Scientist: This site on the DUF669 domain-containing protein mixes a greasy helical face with polar strands, acidic side chains and exposed backbone. How does a minibinder cover the hydrophobic parts while giving the polar groups partners in place of water?

The target sequence is: MTDFNDIFNQAANATNEDVVSEGGFNPLEEGIYNLTITDVRFDPFKNGQSFAVDYATQNGEQASETFSIETRDKNGAQVKMSRLQNNVNRLTALIVSVQMAGILSADDFRKGDEHVAEVLLALVDLTFWSKVTQRDYEDAKGNKHVNNNFTHSKEEITE

The 94-residue starting binder is: SLEAVRAKLAQLRQILARLEAIYRDIKERMNEAHDELKARGLPVEEVAEGVAEQRAAIKEDYGGVSMQQVWQLIGRVNRRIAQLEARAAELEAQ

Predicted starting complex, target first:
């Protein structure tokens, strides 16, 4: 049976003029999702820091979360403690949700975003639950945007 | 023609169903391996190693195609289906 290569080739050929858009993903509608981690990417904004954890929904939709555990920003200024704590809390919640608590040591955190992203590749293809909400914000130019907020869980969320 | 668009849609929907079955298979096999390793009470580093071994084994079973690549193809097929559905609706409206 050569079905696997055949179906992958059929899909690619039937859609060969489509180019996957670069950049961010469209926000998910609010709801409860069974997410799968598909990738961990260092430096998604090309500024030498932060990392993205990419998700797929049970319906094949795409989402992403961005984290940084650096203590200084790209300009060398110290990151506000509340912002750093929020990033660490969100990252810890994700790791616990995929039941991999302990995968990052204190030494791993000290090595920075690139190293942490590399360690977190161990989480690819693992599945967890998340409640997704939307948050509006306005950028410095006055443009309005929508971001996803995630509340992760190891157990199925019913409400 | 409307007939040609509908034929292509039927083809794409069959391709989509097969890709979705593959995606579900991979997801189930990864979850089962992860659950088994956790149930054995292994240190997290050994759980990570076992999960990585399963991921590689599944990828080999699918000819070197990863779960992420399957997901990407699903997205491409869905986008083409949406395009053709819009075209069919346009043709039906005359």
């Amino acid at each position: 049976m050569t079905d696997f290569n055949d179906i992958f080739n059929q899909a690619a050929n039937a859609t060969n003029e489509d180019v996957v858009s670069e950049g961010g993903f469209n926000p998910l509608e609010e709801g409860i999702y069974n997410l799968t981690i598909t990738d961990v990417r260092f430096d998604p904004f090309k500024n030498g820091q932060s990392f993205a954890v990419d998700y797929a929904t049970q319906n094949g939709e795409q989402a992403s979360e961005t984290f940084s555990i650096e203590t200084r920003d790209k300009n060398g200024a110290q990151v506000k403690m509340s912002r750093l704590q929020n990033n660490v809390n969100r990252l810890t919640a994700l790791i616990v949700s995929v039941q991999m608590a302990g995968i990052l040591s204190a030494d791993d955190f000290r090595k920075g975003d690139e190293h942490v992203a590399e360690v977190l590749l161990a989480l690819v293809d693992l599945t967890f639950w998340s409640k997704v909400t939307q948050r509006d914000y306005e950028d410095a130019k006055g443009n309005k945007h929508v971001n996803n907020n995630f509340t992760h869980s190891k157990e199925e969320i019913t409400e | 023609s409307l007939e040609a668009v509908r034929a292509k849609l039927a083809q794409l929907r069959q391709i989509l169903a097969r890709l979705e079955a593959i995606y579900r298979d991979i997801k189930e096999r990864m979850n089962e391996a992860h659950d088994e390793l956790k149930a054995r009470g292994l240190p997290v580093e050994e759980v990570a190693e076992g999960v990585a071994e399963q991921r590689a084994a599944i990828k080999e079973d699918y000819g070197g195609v990863s779960m992420q690549q399957v997901w990407q193809l699903i997205g491409r097929v869905n986008r083409r289906i949406a395009q053709l559905e819009a075209r069919a609706a346009e043709l039906e409206a005359q």

Colleague: We can compare variants with the parent, meaning the best design so far. All structures and binding effects here are model predictions, and experiments might show something different.

Scientist: The first trial changes binder Met30 to Arg and Arg76 to Ala. Met30 lies against target Asp125, while Arg76 hydrogen-bonds to target Thr15 and the Ala12 backbone. Does predicted binding go up, go down or stay flat?

Colleague: Down, by a lot, so the parent stays. The variant cannot be placed reliably on the target, and this trial alone cannot separate the mutations.

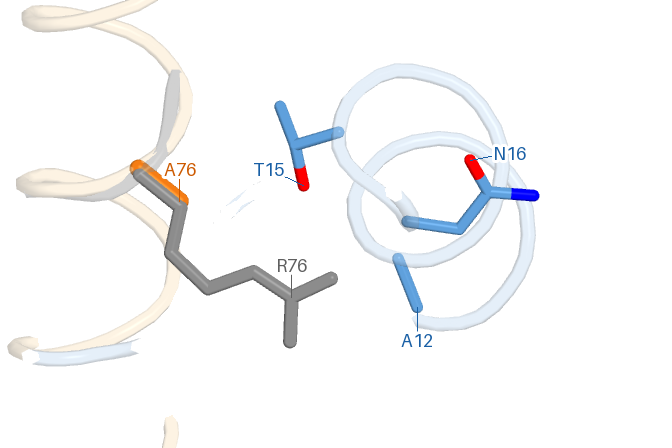
Binder Arg76 to Ala is overlaid on the parent's pose near target Ala12 and Thr15, with the old side chain gray, the new one orange and target residues blue. Only one of the repeated predictions is pictured each time, with dashes for its possible hydrogen bonds; the description keeps to bonds found in a majority of the models.

Scientist: Binder Arg55, in helix 2, forms a salt bridge with target Asp125 and hydrogen-bonds to the backbone of Ala122 and Val124. Binder Val70, in helix 3, touches target Phe8. Is Arg55 to Tyr with Val70 to Phe likely to harm binding?

Colleague: Yes, it is predicted to be very harmful, and no dependable complex emerges. Tyrosine lacks arginine's charge, and phenylalanine could crowd target Phe8, so either might be responsible.

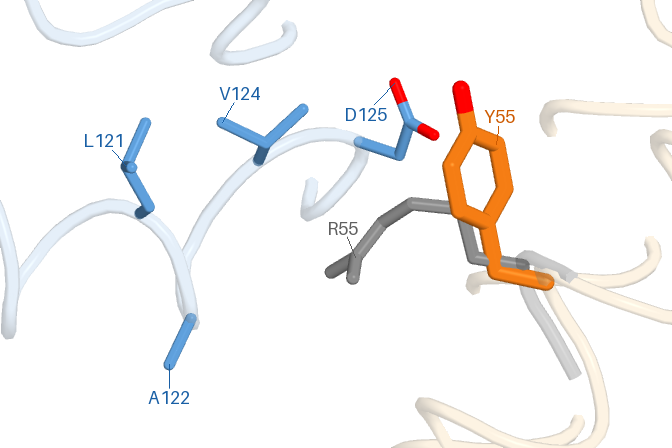
Binder Arg55 to Tyr is overlaid on the parent's pose beside target Ala122, Val124 and Asp125.

Scientist: Suppose binder Arg18 to Phe were present, in helix 1 where the arginine rests on target Ile7. Would this be a poorer binder?

Colleague: No, it is predicted to be about as good, and the parent stays. Phe18 still meets Ile7, but binder Ile15 loses its contact there, so any hydrophobic gain may be offset.

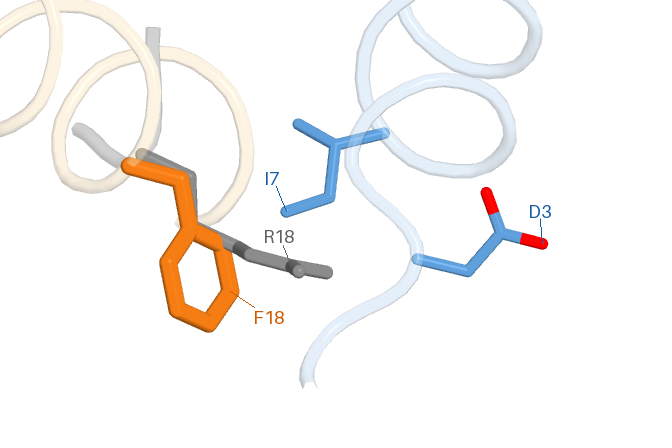
Binder Arg18 to Phe is shown with target Asp3 and Ile7.

Scientist: Further along helix 1, binder His34 touches target Gln99, Met100 and Leu126. Up, down or flat for His34 to Leu?

Colleague: Up in the prediction, making this the new parent. Leu34 keeps only the Gln99 contact, and binder Lys38 shifts its hydrogen bond to that residue's backbone. Among other shifts, binder Ile74 reaches target Asn59 and binder Val47 leaves target Met100. Leucine may be easier to bury than polar histidine, letting the helices settle differently.

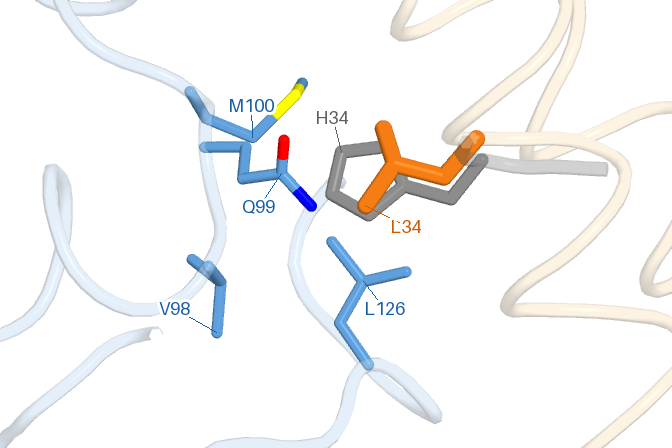
Binder His34 to Leu is shown with target Gln99, Met100 and Leu126.

Scientist: Binder Asn78, in helix 3, hydrogen-bonds to the backbone of target Asn59. Is Asn78 to His likely to be harmful?

Colleague: No, it is predicted to be neutral, and is not kept. His78 rests against Asn59 without the hydrogen bond, and binder Arg80 gains contact with target Thr15. That packing may compensate.

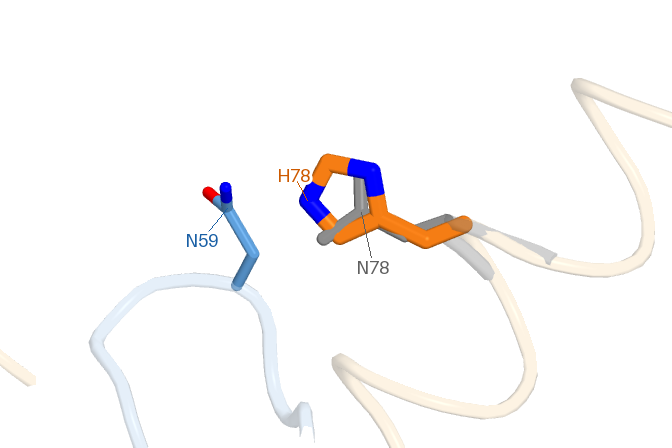
Binder Asn78 to His is shown beside target Asn59.

Scientist: Nearby, binder Arg80 forms a salt bridge with target Asp18. Would Arg80 to Lys make a poorer binder?

Colleague: No, expected binding is about the same, so the parent stays. Lys80 touches Asp18 without the salt bridge, suggesting that this charge pair adds little, perhaps because water competes for it.

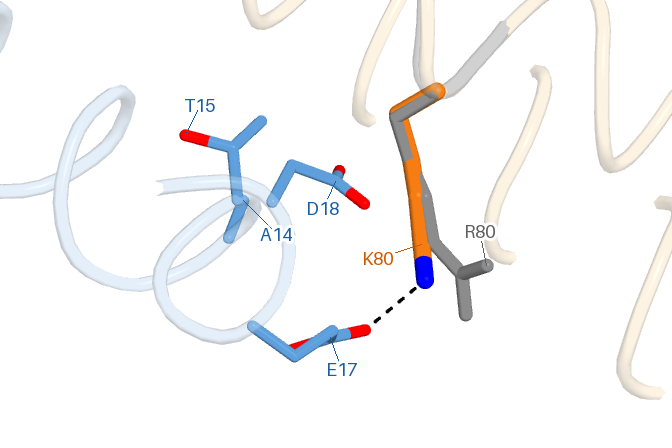
Binder Arg80 to Lys is shown with target Thr15, Glu17 and Asp18.

Scientist: Return to binder Arg55, which links target Asp125 with the neighboring backbone. Up, down or flat for Arg55 to Lys?

Colleague: Sharply down in the prediction, so arginine stays. Lys55 still touches Asp125, but the salt bridge and backbone hydrogen bonds disappear. Positive charge alone seems insufficient. Arginine's flat guanidinium group can donate hydrogen bonds across a span that lysine's compact amine probably cannot cover.

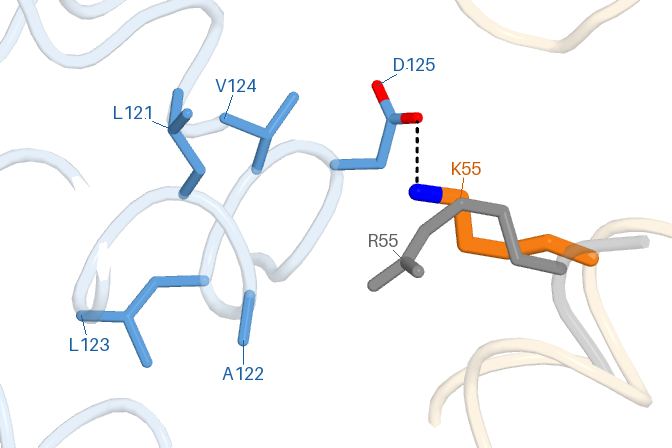
Binder Arg55 to Lys is shown with target Ala122, Val124 and Asp125.

Scientist: Binder Val65, in the loop before helix 3, leans on target Phe8. Is Val65 to Arg likely to hurt?

Colleague: No, its computed effect is neutral, and it is not carried forward. Arg65 keeps the Phe8 contact and hydrogen-bonds to target Asn5. The cost of ordering a long side chain may cancel that gain.

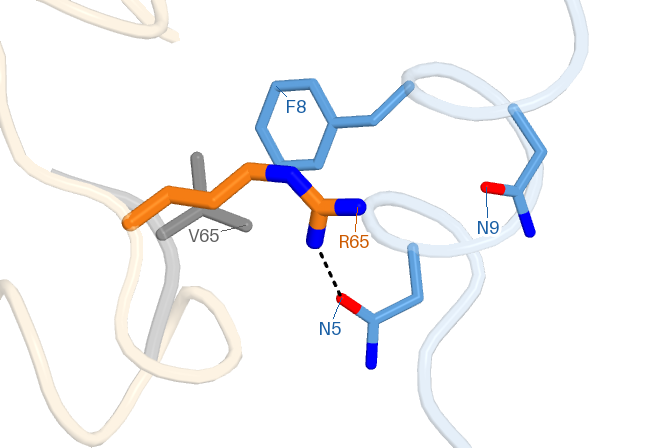
Binder Val65 to Arg is shown with target Asn5, Phe8 and Asn9.

Scientist: Suppose binder Ala48 to Met and Gly75 to Thr were present. Ala48, in helix 2, grazes target Met100, Ile103 and Ala122, while Gly75, in helix 3, just reaches target Asn59 and Gly60. Would binding be poorer?

Colleague: Yes, it is predicted to be poorer, and neither is kept. Met48 settles against Met100 and Ile103, and Thr75 hydrogen-bonds to the Gly60 backbone. However, binder Tyr23 leaves target Gln58, and binder Asn31 loses its hydrogen bond to target Thr127. Added bulk at either position may disturb the fit elsewhere.

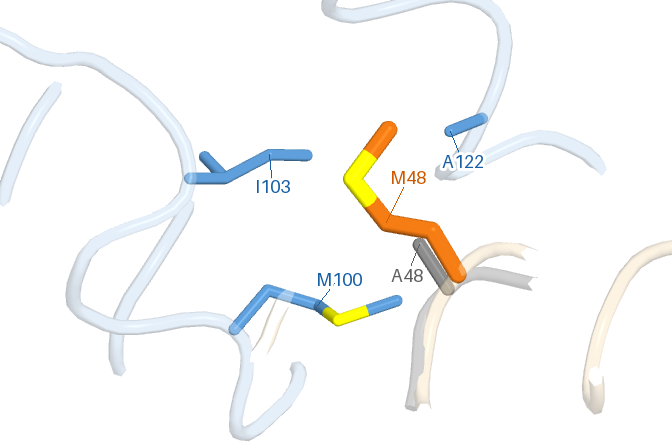
Binder Ala48 to Met is shown with target Met100, Ile103 and Ala122.

Scientist: Binder Leu34 touches target Gln99, and binder Met67, in helix 3, touches target Asp125. Up, down or flat for Leu34 to Phe with Met67 to Ile?

Colleague: Far down in the prediction, so the parent stays. The arrangement is too uncertain to read contacts from. A larger ring or a stiffer, branched side chain might fit badly, but neither mutation is isolated.

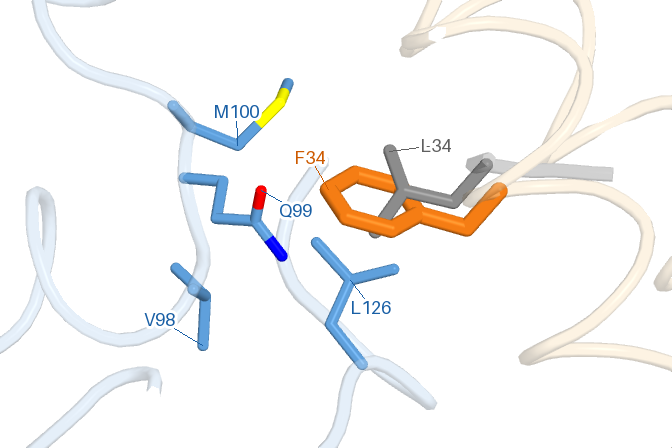
Binder Leu34 to Phe is shown with target Gln99, Met100 and Leu126.

Scientist: Binder Glu20, in helix 1, has no lasting target contact, and binder Gln68, in helix 3, only brushes target Thr38. Is Glu20 to Gln with Gln68 to Lys likely to be harmful?

Colleague: No, it is predicted to be beneficial, and both enter the parent. Lys68 forms a salt bridge with target Asp39, Gln20 lightly touches target Gln58 and Asn59, and binder Tyr23 gains a hydrogen bond to target Thr36. Both mutations make the binder's net charge more positive, which plausibly suits this acidic target, though their contributions cannot be separated.

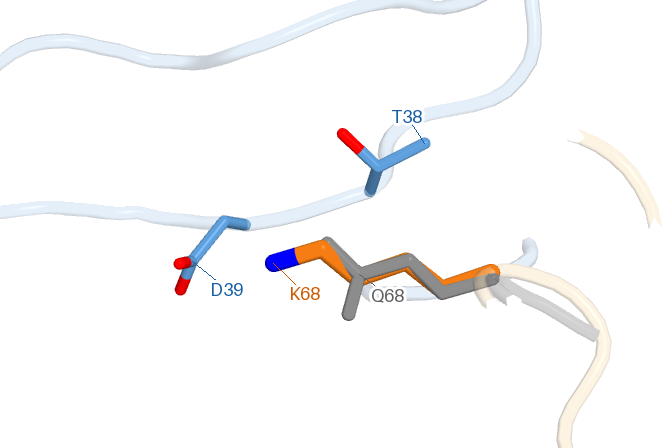
Binder Gln68 to Lys is shown with target Thr38 and Asp39.

Scientist: Suppose binder Arg76 to Ala came alone, removing the helix 3 side chain that bonds to target Thr15 and the Ala12 backbone. Would this be a poorer binder?

Colleague: No, it is modelled as about equally good, and the parent stays. Ala76 still touches Thr15, while binder Gln20 gains a hydrogen bond to the backbone of target Gln58. This casts suspicion on Met30 to Arg in the first trial, although the parent differs.

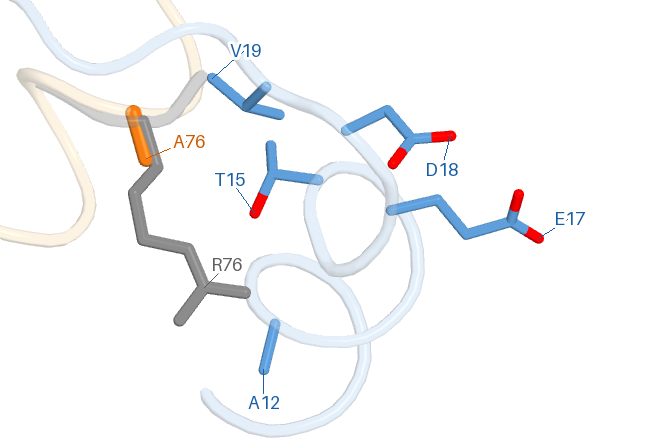
Binder Arg76 to Ala is shown with target Ala12, Thr15 and Asp18.

Scientist: On the same helix, binder Arg79 makes a salt bridge with target Glu22. Up, down or flat for Arg79 to Lys?

Colleague: Flat in the prediction, so it is not adopted. Lys79 loses the bridge and only skims target Val20. This charge pair also appears dispensable.

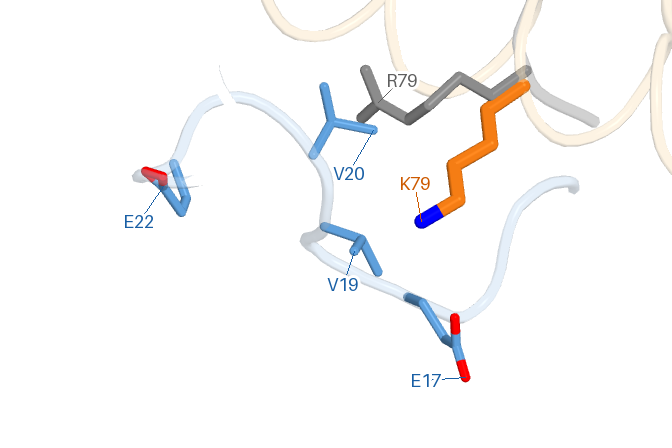
Binder Arg79 to Lys is shown with target Val20 and Glu22.

Scientist: Now pair binder Arg55 to Tyr with Asp61 to Asn, both in helix 2. Arg55 holds target Asp125 and the nearby backbone, while Asp61 scarcely reaches target Phe4. Is that likely to be harmful?

Colleague: Yes, the predicted harm is large, with no reliable placement of the binder. Neither mutation is kept. Losing Arg55 is the likelier cause, given the lysine result, but Asn61 is not tested alone.

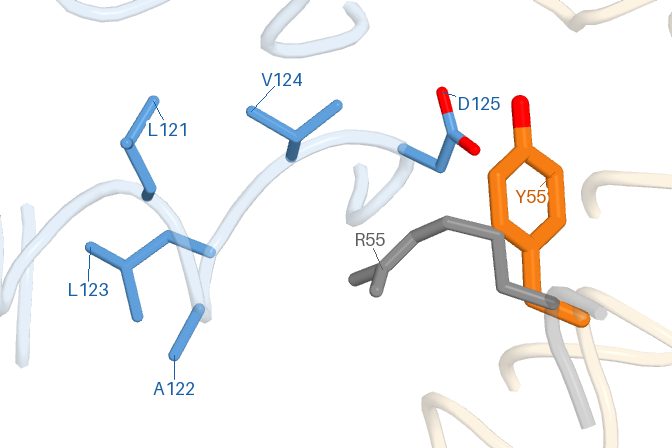
Binder Arg55 to Tyr is overlaid on the parent's pose near target Ala122, Val124 and Asp125.

Scientist: A helical turn from Arg55, binder Val51 lightly contacts target Ala122 and Leu126. Would Val51 to Trp make a poorer binder?

Colleague: Yes, a far poorer one by prediction, so valine stays. Trp51 lies against target Asp125 and Leu126 and hydrogen-bonds to the Val124 backbone. Yet binder Arg55 loses its bond to target Ala122, and binder Leu34 leaves target Gln99. The large ring probably displaces interactions worth more than its own.

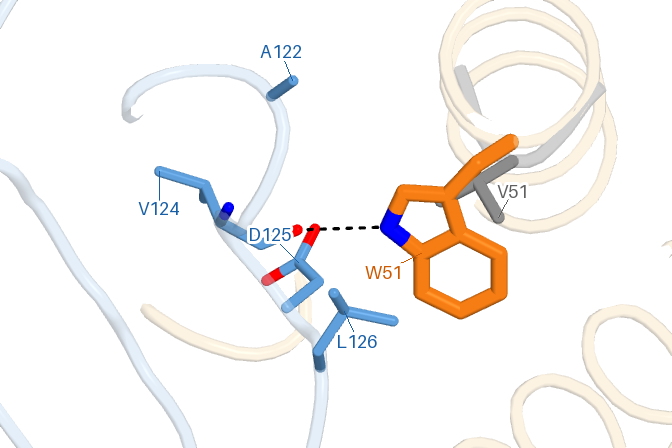
Binder Val51 to Trp is shown with target Ala122, Val124, Asp125 and Leu126.

Scientist: Binder Gln72, in helix 3, makes no persistent contact with the target. Up, down or flat for Gln72 to Phe?

Colleague: Predicted binding is flat, and the parent stays. Some contacts shift elsewhere, but Phe72 finds no steady partner either, so its ring presumably has little to contribute.

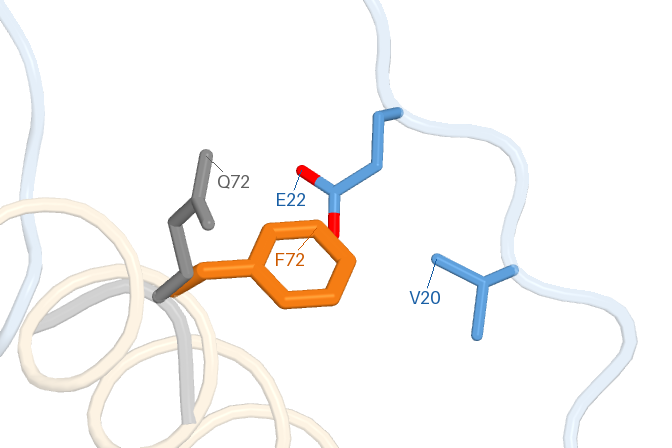
Binder Gln72 to Phe is shown with target Val20 and Glu22.

Scientist: Next door, binder Trp71 lies across the target's strands at Thr38, Ala56, Gly60 and Gln62. Is Trp71 to Leu likely to be harmful?

Colleague: No, it is predicted to help, and it is kept. Leu71 sits against target Thr36 and Ala56. Binder Gln20 gains a hydrogen bond to the backbone of target Gln58, and binder Tyr23 switches its bond from target Thr36 to Asn34. The smaller side chain may let the helices sit more comfortably on the strands.

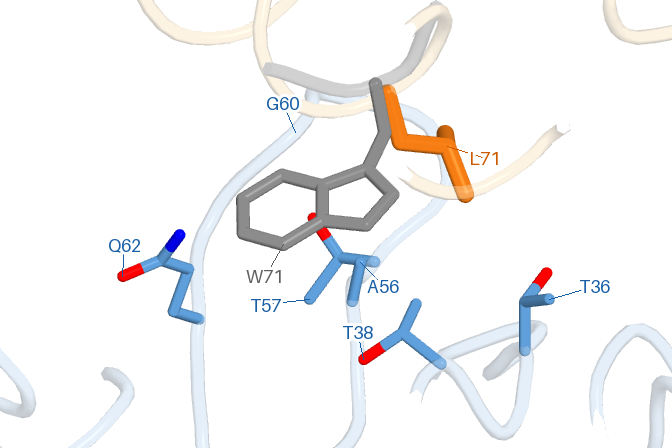
Binder Trp71 to Leu is shown with target Thr36, Thr38, Ala56 and Gln62.

Scientist: Which design ranks best overall?

Colleague: The one combining Glu20 to Gln, His34 to Leu, Gln68 to Lys and Trp71 to Leu. It is predicted to be far better than the start, with a confidently modelled interface.

Its sequence is: SLEAVRAKLAQLRQILARLQAIYRDIKERMNEALDELKARGLPVEEVAEGVAEQRAAIKEDYGGVSMKQVLQLIGRVNRRIAQLEARAAELEAQ

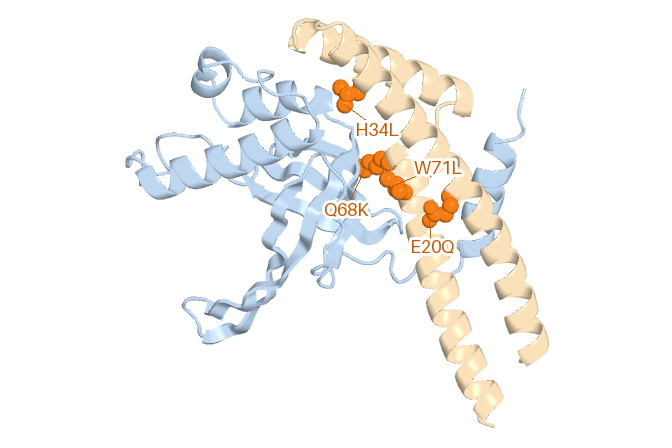
The whole final complex shows the target in pale blue and the binder in pale orange, with side chains that differ from the start as orange spheres.

Scientist: So what does this target want from a binder?

Colleague: Most clearly, the predictions favor arginine at binder position 55, engaging target Asp125 and the backbone of Ala122 and Val124. They favor leucine over histidine at 34 and over tryptophan at 71, and Gln20 together with Lys68, which pairs with target Asp39.

In the model, binder Ile15, Leu19, Ile22, Tyr62, Val70 and Leu73 cover the target helix around Phe8, while binder Met30 and Met67 lie against target Asp125. Keeping these hydrophobic looks sensible, though no trial isolates them. Binder positions 18, 65, 72, 76, 78, 79 and 80 each tolerate the mutation tried.

The predictions argue against replacing Arg55, even with lysine, crowding it with tryptophan at 51, or enlarging 48 and 75 together. They favor side chains that fit without disturbing their neighbors, since new local contacts can come with a worse overall fit.